The starting design is a 76-residue helical minibinder that lays its third and fourth helices against its target, a nuclear transport factor 2 family protein from Georgenia.

Target: MSATDPAAVVAAYYTALRAGDVESWLAVFSPHAEVTNPAGTPPVSGPVALRELWEELTCPFRGLDVTEDLVRLTAAGAAVKWTVRGVPWAGEPVSAEGIDVFETDGAGRIITLSSYWDPSHVRDQLCRCPSSTPDGA

Starting design: SEEAKELAKEIRKEAKKYIKNGEEEEIIEEAIEAFLERGIFAFMKKLTKRFLALGSEESLIAHIRAAQRAVHEVNQ

Predicted starting complex, target first:
């Protein structure tokens, strides 16, 4: 069906996330790719803005383990239902799920990505206090 | 917002319990400024980058726990 294989670049996107490898992550995008995360917010584009997005998504965690639960492909891109589990620097592991919608170009790079998820659920989990409050705090 | 300013005051109060020196104090104030401008993920980003650059994972963890306590305190 496809002369260009969106499956490869989409897999590379998630592999880079699992590896914590920002340079490999940036490499999957066209230079003018537009990324909306979460969907409904202003898009970001270009390597400086995308690196900032990467850092905001990853900095709370020692590591992220993302799983592509369901992948549907066309010649034009993909829709992926994912689950992520993050190990924070302090506190309990957190989890989230969402849907990524990718469009790819003829060179097999991502030209748009919209991520459908609610970051407030991660924020709430990250901000959860351990079981006790010290006296005199 | 007023809610963000209240949380920032509590974050500063809790962080003072663990600040070891002037450099850590500077990091905390920069992280609070980032929080007030762009929210909790910007706070976490500043804290993480600065403390890891110092090689102090222990201070990073302590200050994250202090911020978590601050959130708990303002939500009571």
């Amino acid at each position: 069906m496809s002369a260009t294989d969106p499956a490869a670049v989409v897999a590379a996107y998630y592999t880079a996330l699992r590896a914590g490898d920002v340079e490999s992550w940036l490499a999957v995008f066209s230079p003018h790719a537009e990324v909306t995360n979460p969907a409904g917010t202003p898009p970001v584009s270009g390597p400086v803005a995308l690196r900032e997005l990467w850092e905001e998504l990853t900095c709370p965690f020692r590591g992220l383990d993302v799983t592509e639960d369901l992948v549907r492909l066309t010649a034009a891109g993909a829709a992926v239902k994912w689950t992520v589990r993050g190990v924070p620097w302090a506190g309990e592991p957190v989890s989230a799920e969402g849907i990524d919608v990718f469009e790819t170009d003829g060179a097999g790079r991502i030209i748009t990505l919209s991520s459908y998820w609610d970051p407030s659920h991660v924020r709430d989990q990250l901000c959860r206090c351990p079981s006790s409050t010290p006296d005199g705090a | 917002s007023e809610e963000a300013k209240e949380l920032a005051k509590e974050i500063r109060k809790e962080a003072k319990k663990y600040i070891k020196n002037g450099e850590e104090e500077e990091i905390i104030e920069e992280a609070i400024e980032a929080f007030l401008e762009r929210g909790i993920f910007a706070f976490m980003k500043k804290l993480t980058k600065r403390f890891l650059a110092l090689g102090s994972e222990e201070s990073l963890i302590a200050h994250i726990r202090a911020a978590q306590r601050a959130v708990h305190e303002v939500n009571q």

On helix 3, the binder's Phe41 and Met44 cover target Pro60, while its Lys45 and Lys49 reach an acidic patch around target Glu55. On helix 4, Glu57 pairs with target Arg62, Leu60 and Ile64 rest on target Trp89, and Gln68 hydrogen-bonds to the target's backbone. All structures and effects on binding here are computational predictions, not measurements. Swaps are always in the binder, and each variant is compared with the best so far, the working design.

Problem: Relative to the starting design, would Glu14→Lys with Glu73→Arg be expected to raise or lower binding?

Solution: Neither; it would likely stay about the same. Positions 14 (helix 1) and 73 (helix 4) make no lasting contact with the target with either charge, and the swaps are not kept.

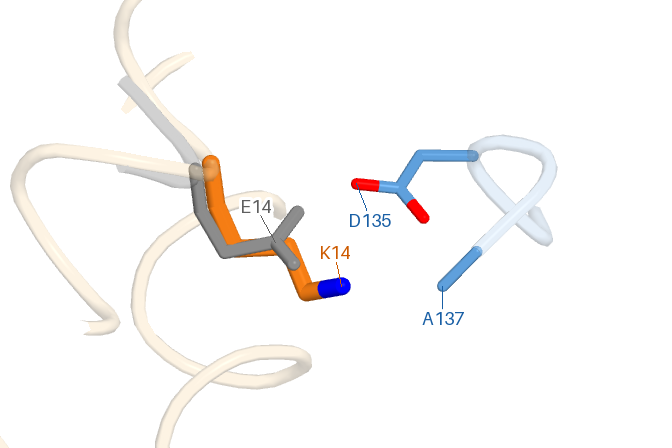
Glu14→Lys with target Asp135 and Ala137, showing the old side chain in gray, the new in orange and target residues in blue. Only one of the repeated predictions is pictured each time, with dashes for its possible hydrogen bonds; some don't hold up in repeat predictions, and the text doesn't count them.

Problem: Briefly, what do Lys17→Thr and Leu60→Arg do to binding?

Solution: They are predicted to impair it greatly. Lys17, on helix 1, is off the interface, but Leu60 lies against target Trp89, where a charged side chain may be a poor substitute. The variant cannot be placed reliably, so that remains an inference.

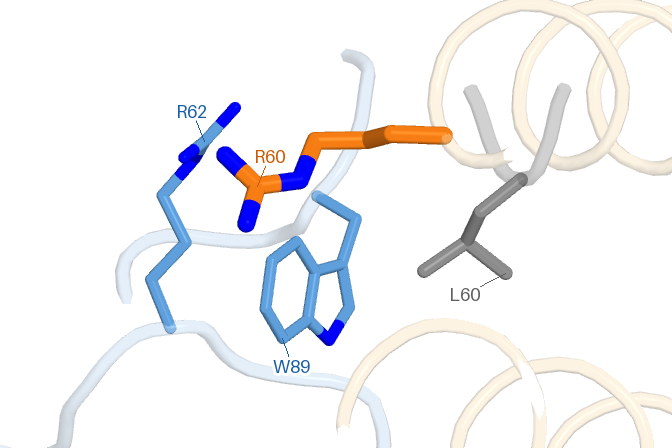
Leu60→Arg, overlaid on the earlier design's pose, with target Arg62 and Trp89.

Problem: Is Lys45→Ala with Glu73→Val expected to enhance or reduce affinity?

Solution: It is expected to enhance it greatly, and this becomes the working design. Ala45 gives up salt bridges to target Glu52 and Glu55 but still nestles against Glu55 and Cys59, while Val73 stays off the interface. Phe41 gains target Leu126, and Gln68 gains target Cys129. Exposed salt bridges often contribute little, and a smaller residue may let the helix settle better, though neither swap is tested alone.

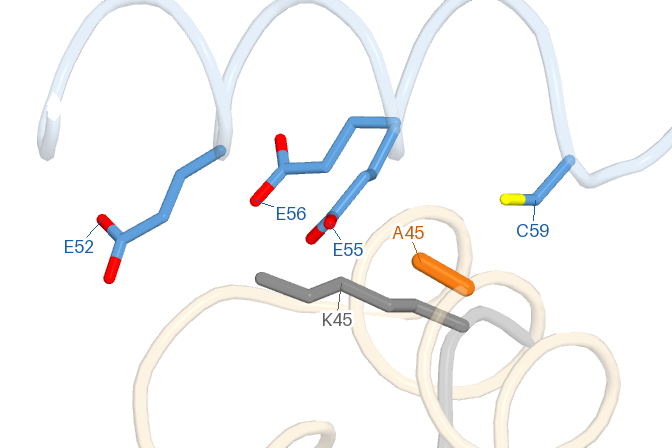
Lys45→Ala with target Glu52, Glu55, Glu56 and Cys59.

Problem: Judge the Lys49→Arg, Val71→Arg variant: does predicted binding drop?

Solution: Yes, it drops. Arg49 keeps the salt bridge to target Glu55 but loses lysine's close packing there. On helix 4, Arg71 still meets target Cys127, whose largely nonpolar side chain may suit valine better.

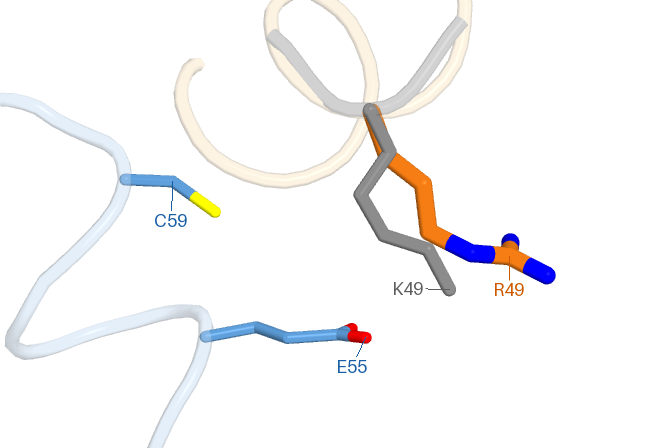
Lys49→Arg with target Glu55 and Cys59.

Problem: Would Met44→Leu with Thr48→Ala be expected to raise or lower binding?

Solution: Raise it, most likely, and both helix 3 swaps are carried forward. Leu44 keeps target Pro60 and adds Leu126. Ala48 stays against target Cys59 but loses threonine's hydrogen bond to that residue's backbone and its contact with target Trp89. Better nonpolar fit plausibly outweighs those losses.

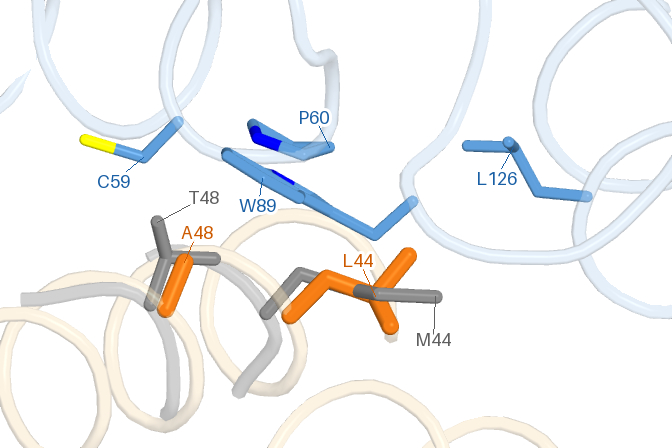
Thr48→Ala and Met44→Leu with target Cys59, Pro60, Trp89 and Leu126.

Problem: In short, how do Arg38→Asn and Ile64→Ala affect binding?

Solution: They impair predicted binding severely, leaving no dependable placement. Arg38, on helix 2, forms a salt bridge with target Glu56, and Ile64 covers target Trp89 and Ala90. Asparagine lacks the charge and alanine the reach, so either could be responsible.

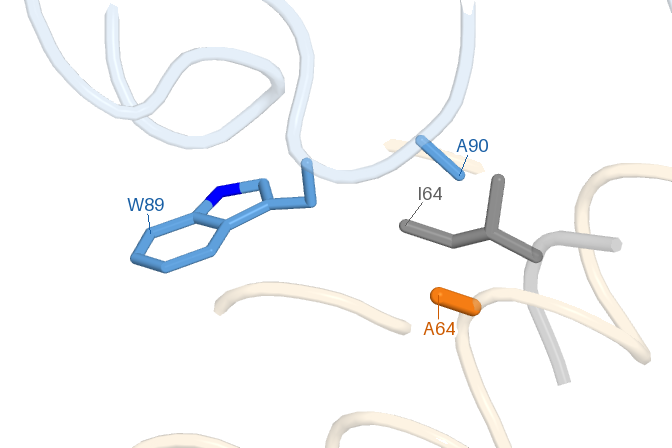
Ile64→Ala, overlaid on the earlier design's pose, with target Trp89 and Ala90.

Problem: Should Glu57→Ser with Arg69→Ser enhance or reduce affinity?

Solution: A large reduction is expected. Ser57 loses both the salt bridge to target Arg62 and the contact with Trp89, and Phe41 slips off target Pro119. Arg69, on helix 4, only grazes target Cys129 to begin with, making position 57 the likelier cause.

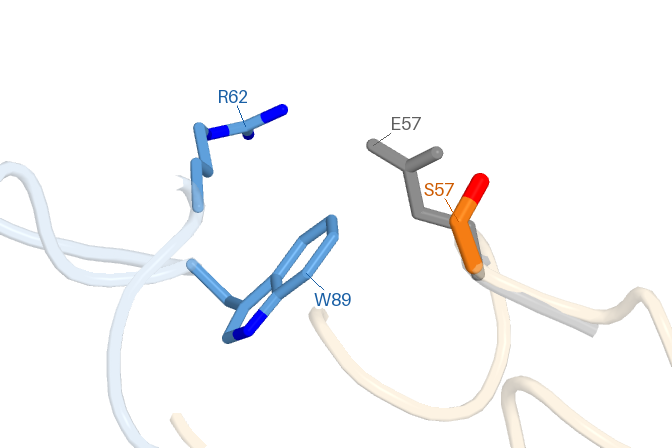
Glu57→Ser with target Arg62 and Trp89.

Problem: Judge Phe41→Leu with Ala42→Pro: does modelled binding fall?

Solution: Yes, it falls. Phe41 lies along a target helix, touching its Pro119, Val122, Arg123 and Leu126, whereas Leu41 turns to target Pro60 and Phe61. Pro42 keeps alanine's contact with target Glu56, though proline may also strain helix 3.

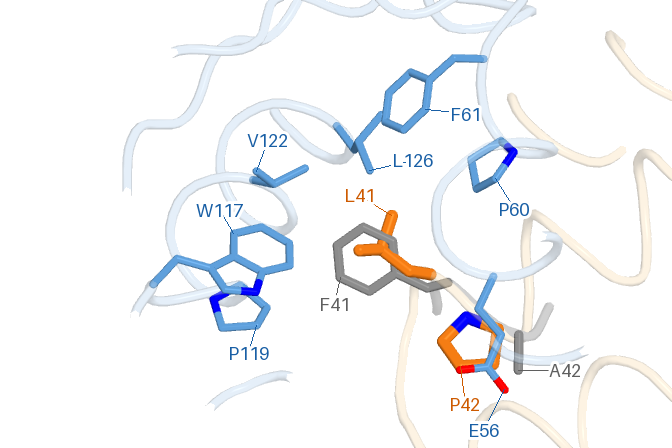
Phe41→Leu and Ala42→Pro with target residues including Glu56, Pro60, Phe61, Pro119 and Leu126.

Problem: Relative to the working design, would Glu57→Lys with Gln68→Ala raise or lower predicted binding?

Solution: Lower it, most likely by a lot. Lys57 still touches target Trp89 but puts a positive charge beside target Arg62, presumably turning attraction into repulsion. Ala68 contacts target Cys127 and Pro130 but cannot make glutamine's hydrogen bond to the backbone of target Leu126.

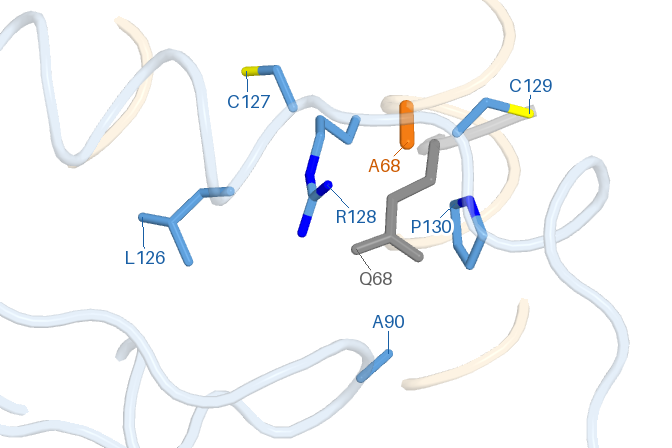
Gln68→Ala with target Ala90 and Leu126 through Pro130.

Problem: Briefly, what do Glu57→Ile and Ile61→Thr mean for binding?

Solution: A large predicted loss. Ile57 cannot pair with target Arg62 and only brushes Trp89. One turn along helix 4, Thr61 trades target Trp89 for Ala90, so both charge pairing and cover for the ring appear to suffer.

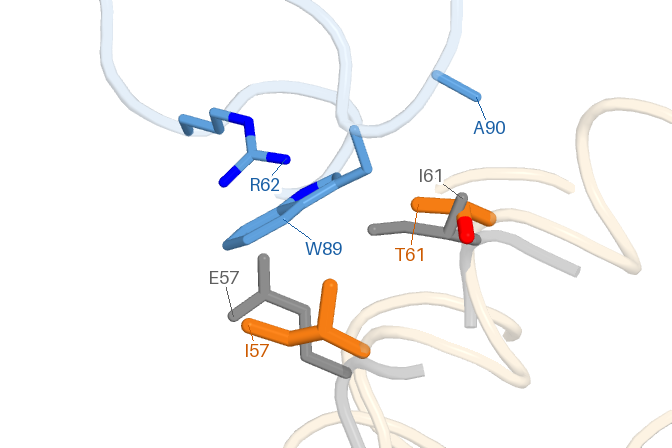
Ile61→Thr and Glu57→Ile with target Arg62, Trp89 and Ala90.

Problem: Is Phe41→Tyr with Arg65→Trp expected to enhance or reduce affinity?

Solution: It is expected to reduce it sharply. No trustworthy pose emerges, so contacts cannot say why. Tyrosine's hydroxyl may fit poorly where Phe41 meets target Val122 and Leu126, or tryptophan may crowd the spot where Arg65, on helix 4, skims target Ala90.

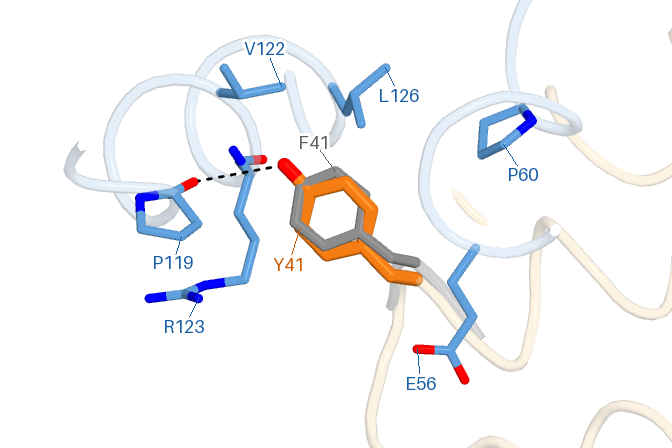
Phe41→Tyr with target Glu56, Pro60, Pro119, Val122, Arg123 and Leu126.

Problem: Consider Leu60→Ala with Arg69→Gln: does computed binding drop?

Solution: Yes, steeply. Gln69 grazes target Cys129 just as arginine does, but Ala60 no longer reaches target Trp89. Losing leucine's nonpolar contact with the ring is the likelier explanation.

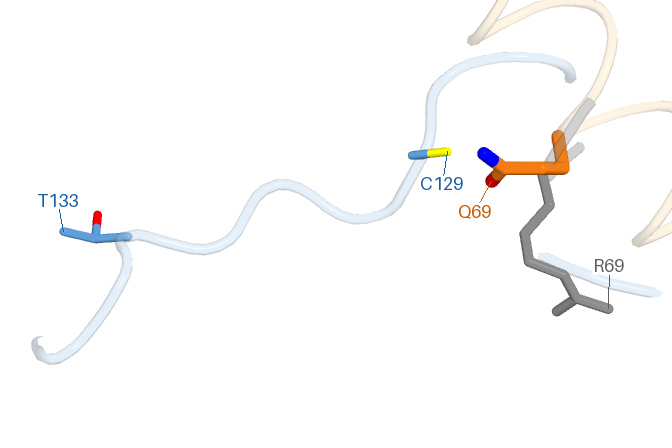
Arg69→Gln with target Cys129 and Thr133.

Problem: Would Gly22→Pro with Ala67→Met be expected to raise or lower binding?

Solution: Raise it, most likely, and both join the working design. On helix 4, methionine's long, flexible side chain reaches target Cys127, which alanine does not. Pro22, on helix 2, stays off the interface like the glycine before it, but might help by stiffening the binder.

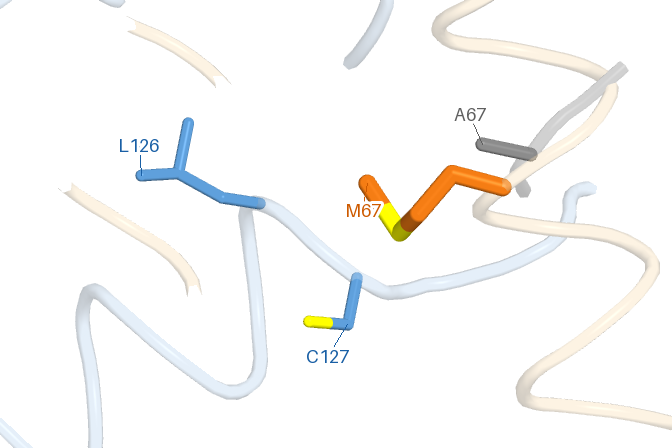
Ala67→Met with target Leu126 and Cys127.

Problem: In brief, how does binding respond to Ala42→Tyr and Val71→Phe?

Solution: It is predicted to suffer badly. Tyr42 still meets target Glu56 and Phe71 still meets target Cys127, but Ala45 loses target Glu55 and Gln68 loses a hydrogen bond to the backbone of target Ala90. The bulky rings may prop the surfaces apart.

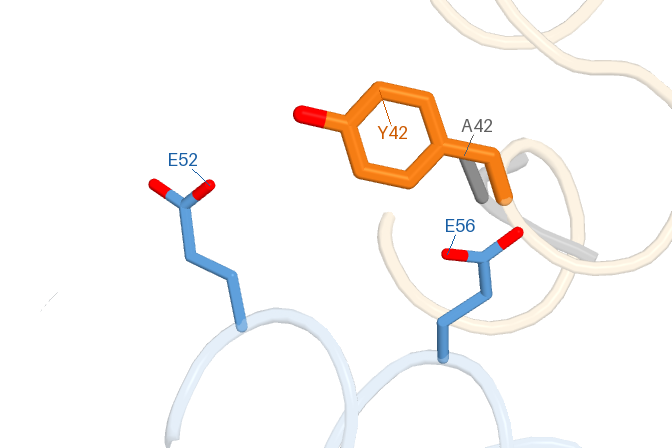
Ala42→Tyr with target Glu52 and Glu56.

Problem: Should Phe41→Ile with Leu60→Tyr enhance or reduce affinity?

Solution: It is expected to reduce it greatly. Ile41 keeps target Arg123 and picks up Glu56, but abandons Pro119, Val122 and Leu126. Tyr60 stays on target Trp89 and adds a hydrogen bond to the backbone of target Cys59, apparently too little to compensate. Leu44 also loses target Pro60.

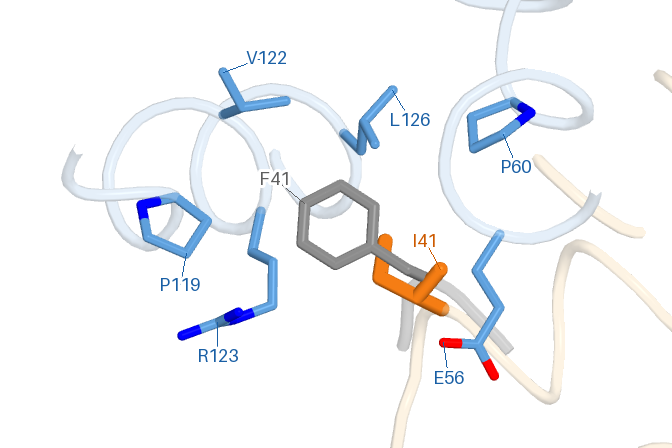
Phe41→Ile with target Glu56, Pro60, Pro119, Val122, Arg123 and Leu126.

Problem: Judge the Ile40→Val, Phe41→Ile variant: does predicted binding drop?

Solution: Yes, it drops. On helix 3, Val40 preserves the contacts with target Arg123 and Cys127, while Ile41 holds only target Arg123. A branched aliphatic side chain seems unable to span the surface that the flat ring covers.

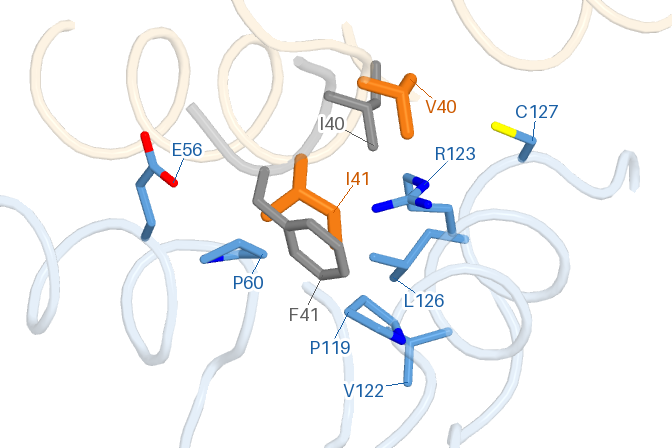
Phe41→Ile and Ile40→Val with target residues including Pro119, Val122, Arg123, Leu126 and Cys127.

Problem: Would Leu60→Gly with Ile64→Trp be expected to raise or lower binding?

Solution: Lower it, most likely by a wide margin. Both positions lose target Trp89, with Trp64 retaining only target Ala90. Leu44 also parts from target Leu126, and Met67 from target Cys127. Bulk at one position apparently cannot repay a gap at the other, and glycine may weaken the helix.

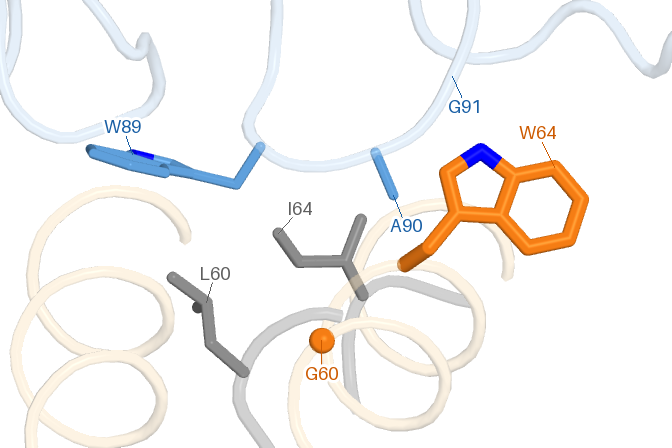
Ile64→Trp and Leu60→Gly with target Trp89, Ala90 and Gly91.

Problem: Briefly, what do Glu57→Asp and Ile64→Ala do to binding?

Solution: They impair modelled binding heavily. Asp57 keeps the charge but loses target Arg62 and Trp89, perhaps because it is a carbon shorter. Ala64 loses target Ala90 and only skims Trp89, and the whole binder shifts position.

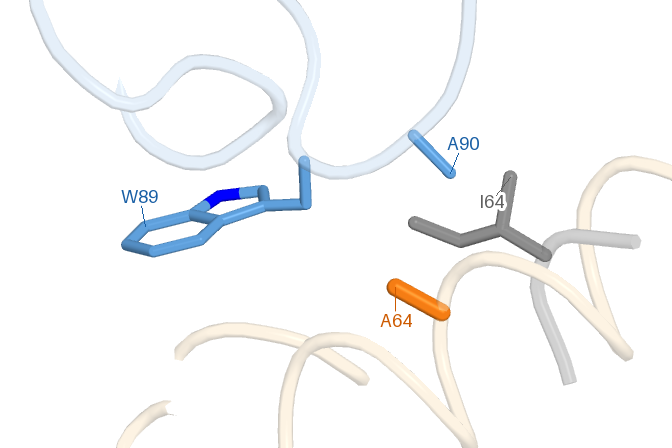
Ile64→Ala with target Trp89 and Ala90.

The best design overall carries Gly22→Pro, Met44→Leu, Lys45→Ala, Thr48→Ala, Ala67→Met and Glu73→Val. It is predicted to bind far better than the starting design, with a confidently modelled interface.

Final design: SEEAKELAKEIRKEAKKYIKNPEEEEIIEEAIEAFLERGIFAFLAKLAKRFLALGSEESLIAHIRAMQRAVHVVNQ

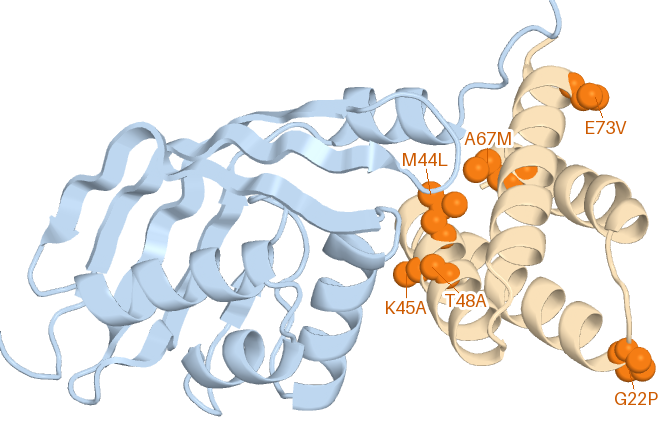
The final complex, with the target pale blue, the binder pale orange and side chains that differ from the start as orange spheres.

Because the swaps come in pairs, lessons about single positions are inferences. Still, the predictions favor a binder with two nonpolar anchors: Phe41 against the target helix spanning Pro119 to Leu126, and medium-sized aliphatic residues at 60, 61 and 64 around target Trp89. Beside that cluster they favor glutamate at 57, with both the charge and the length to reach target Arg62. Gln68 supplies hydrogen bonds to the target's backbone, and Arg38 and Lys49 pair with target Glu56 and Glu55.

Elsewhere the predictions favor small residues at 42, 45 and 48, leucine at 44 between target Pro60 and Leu126, and methionine at 67 and valine at 71 against target Cys127. They argue against replacing Phe41 or Glu57 even with close relatives, shrinking or charging the aliphatic residues around target Trp89, and adding large rings where smaller side chains already fit.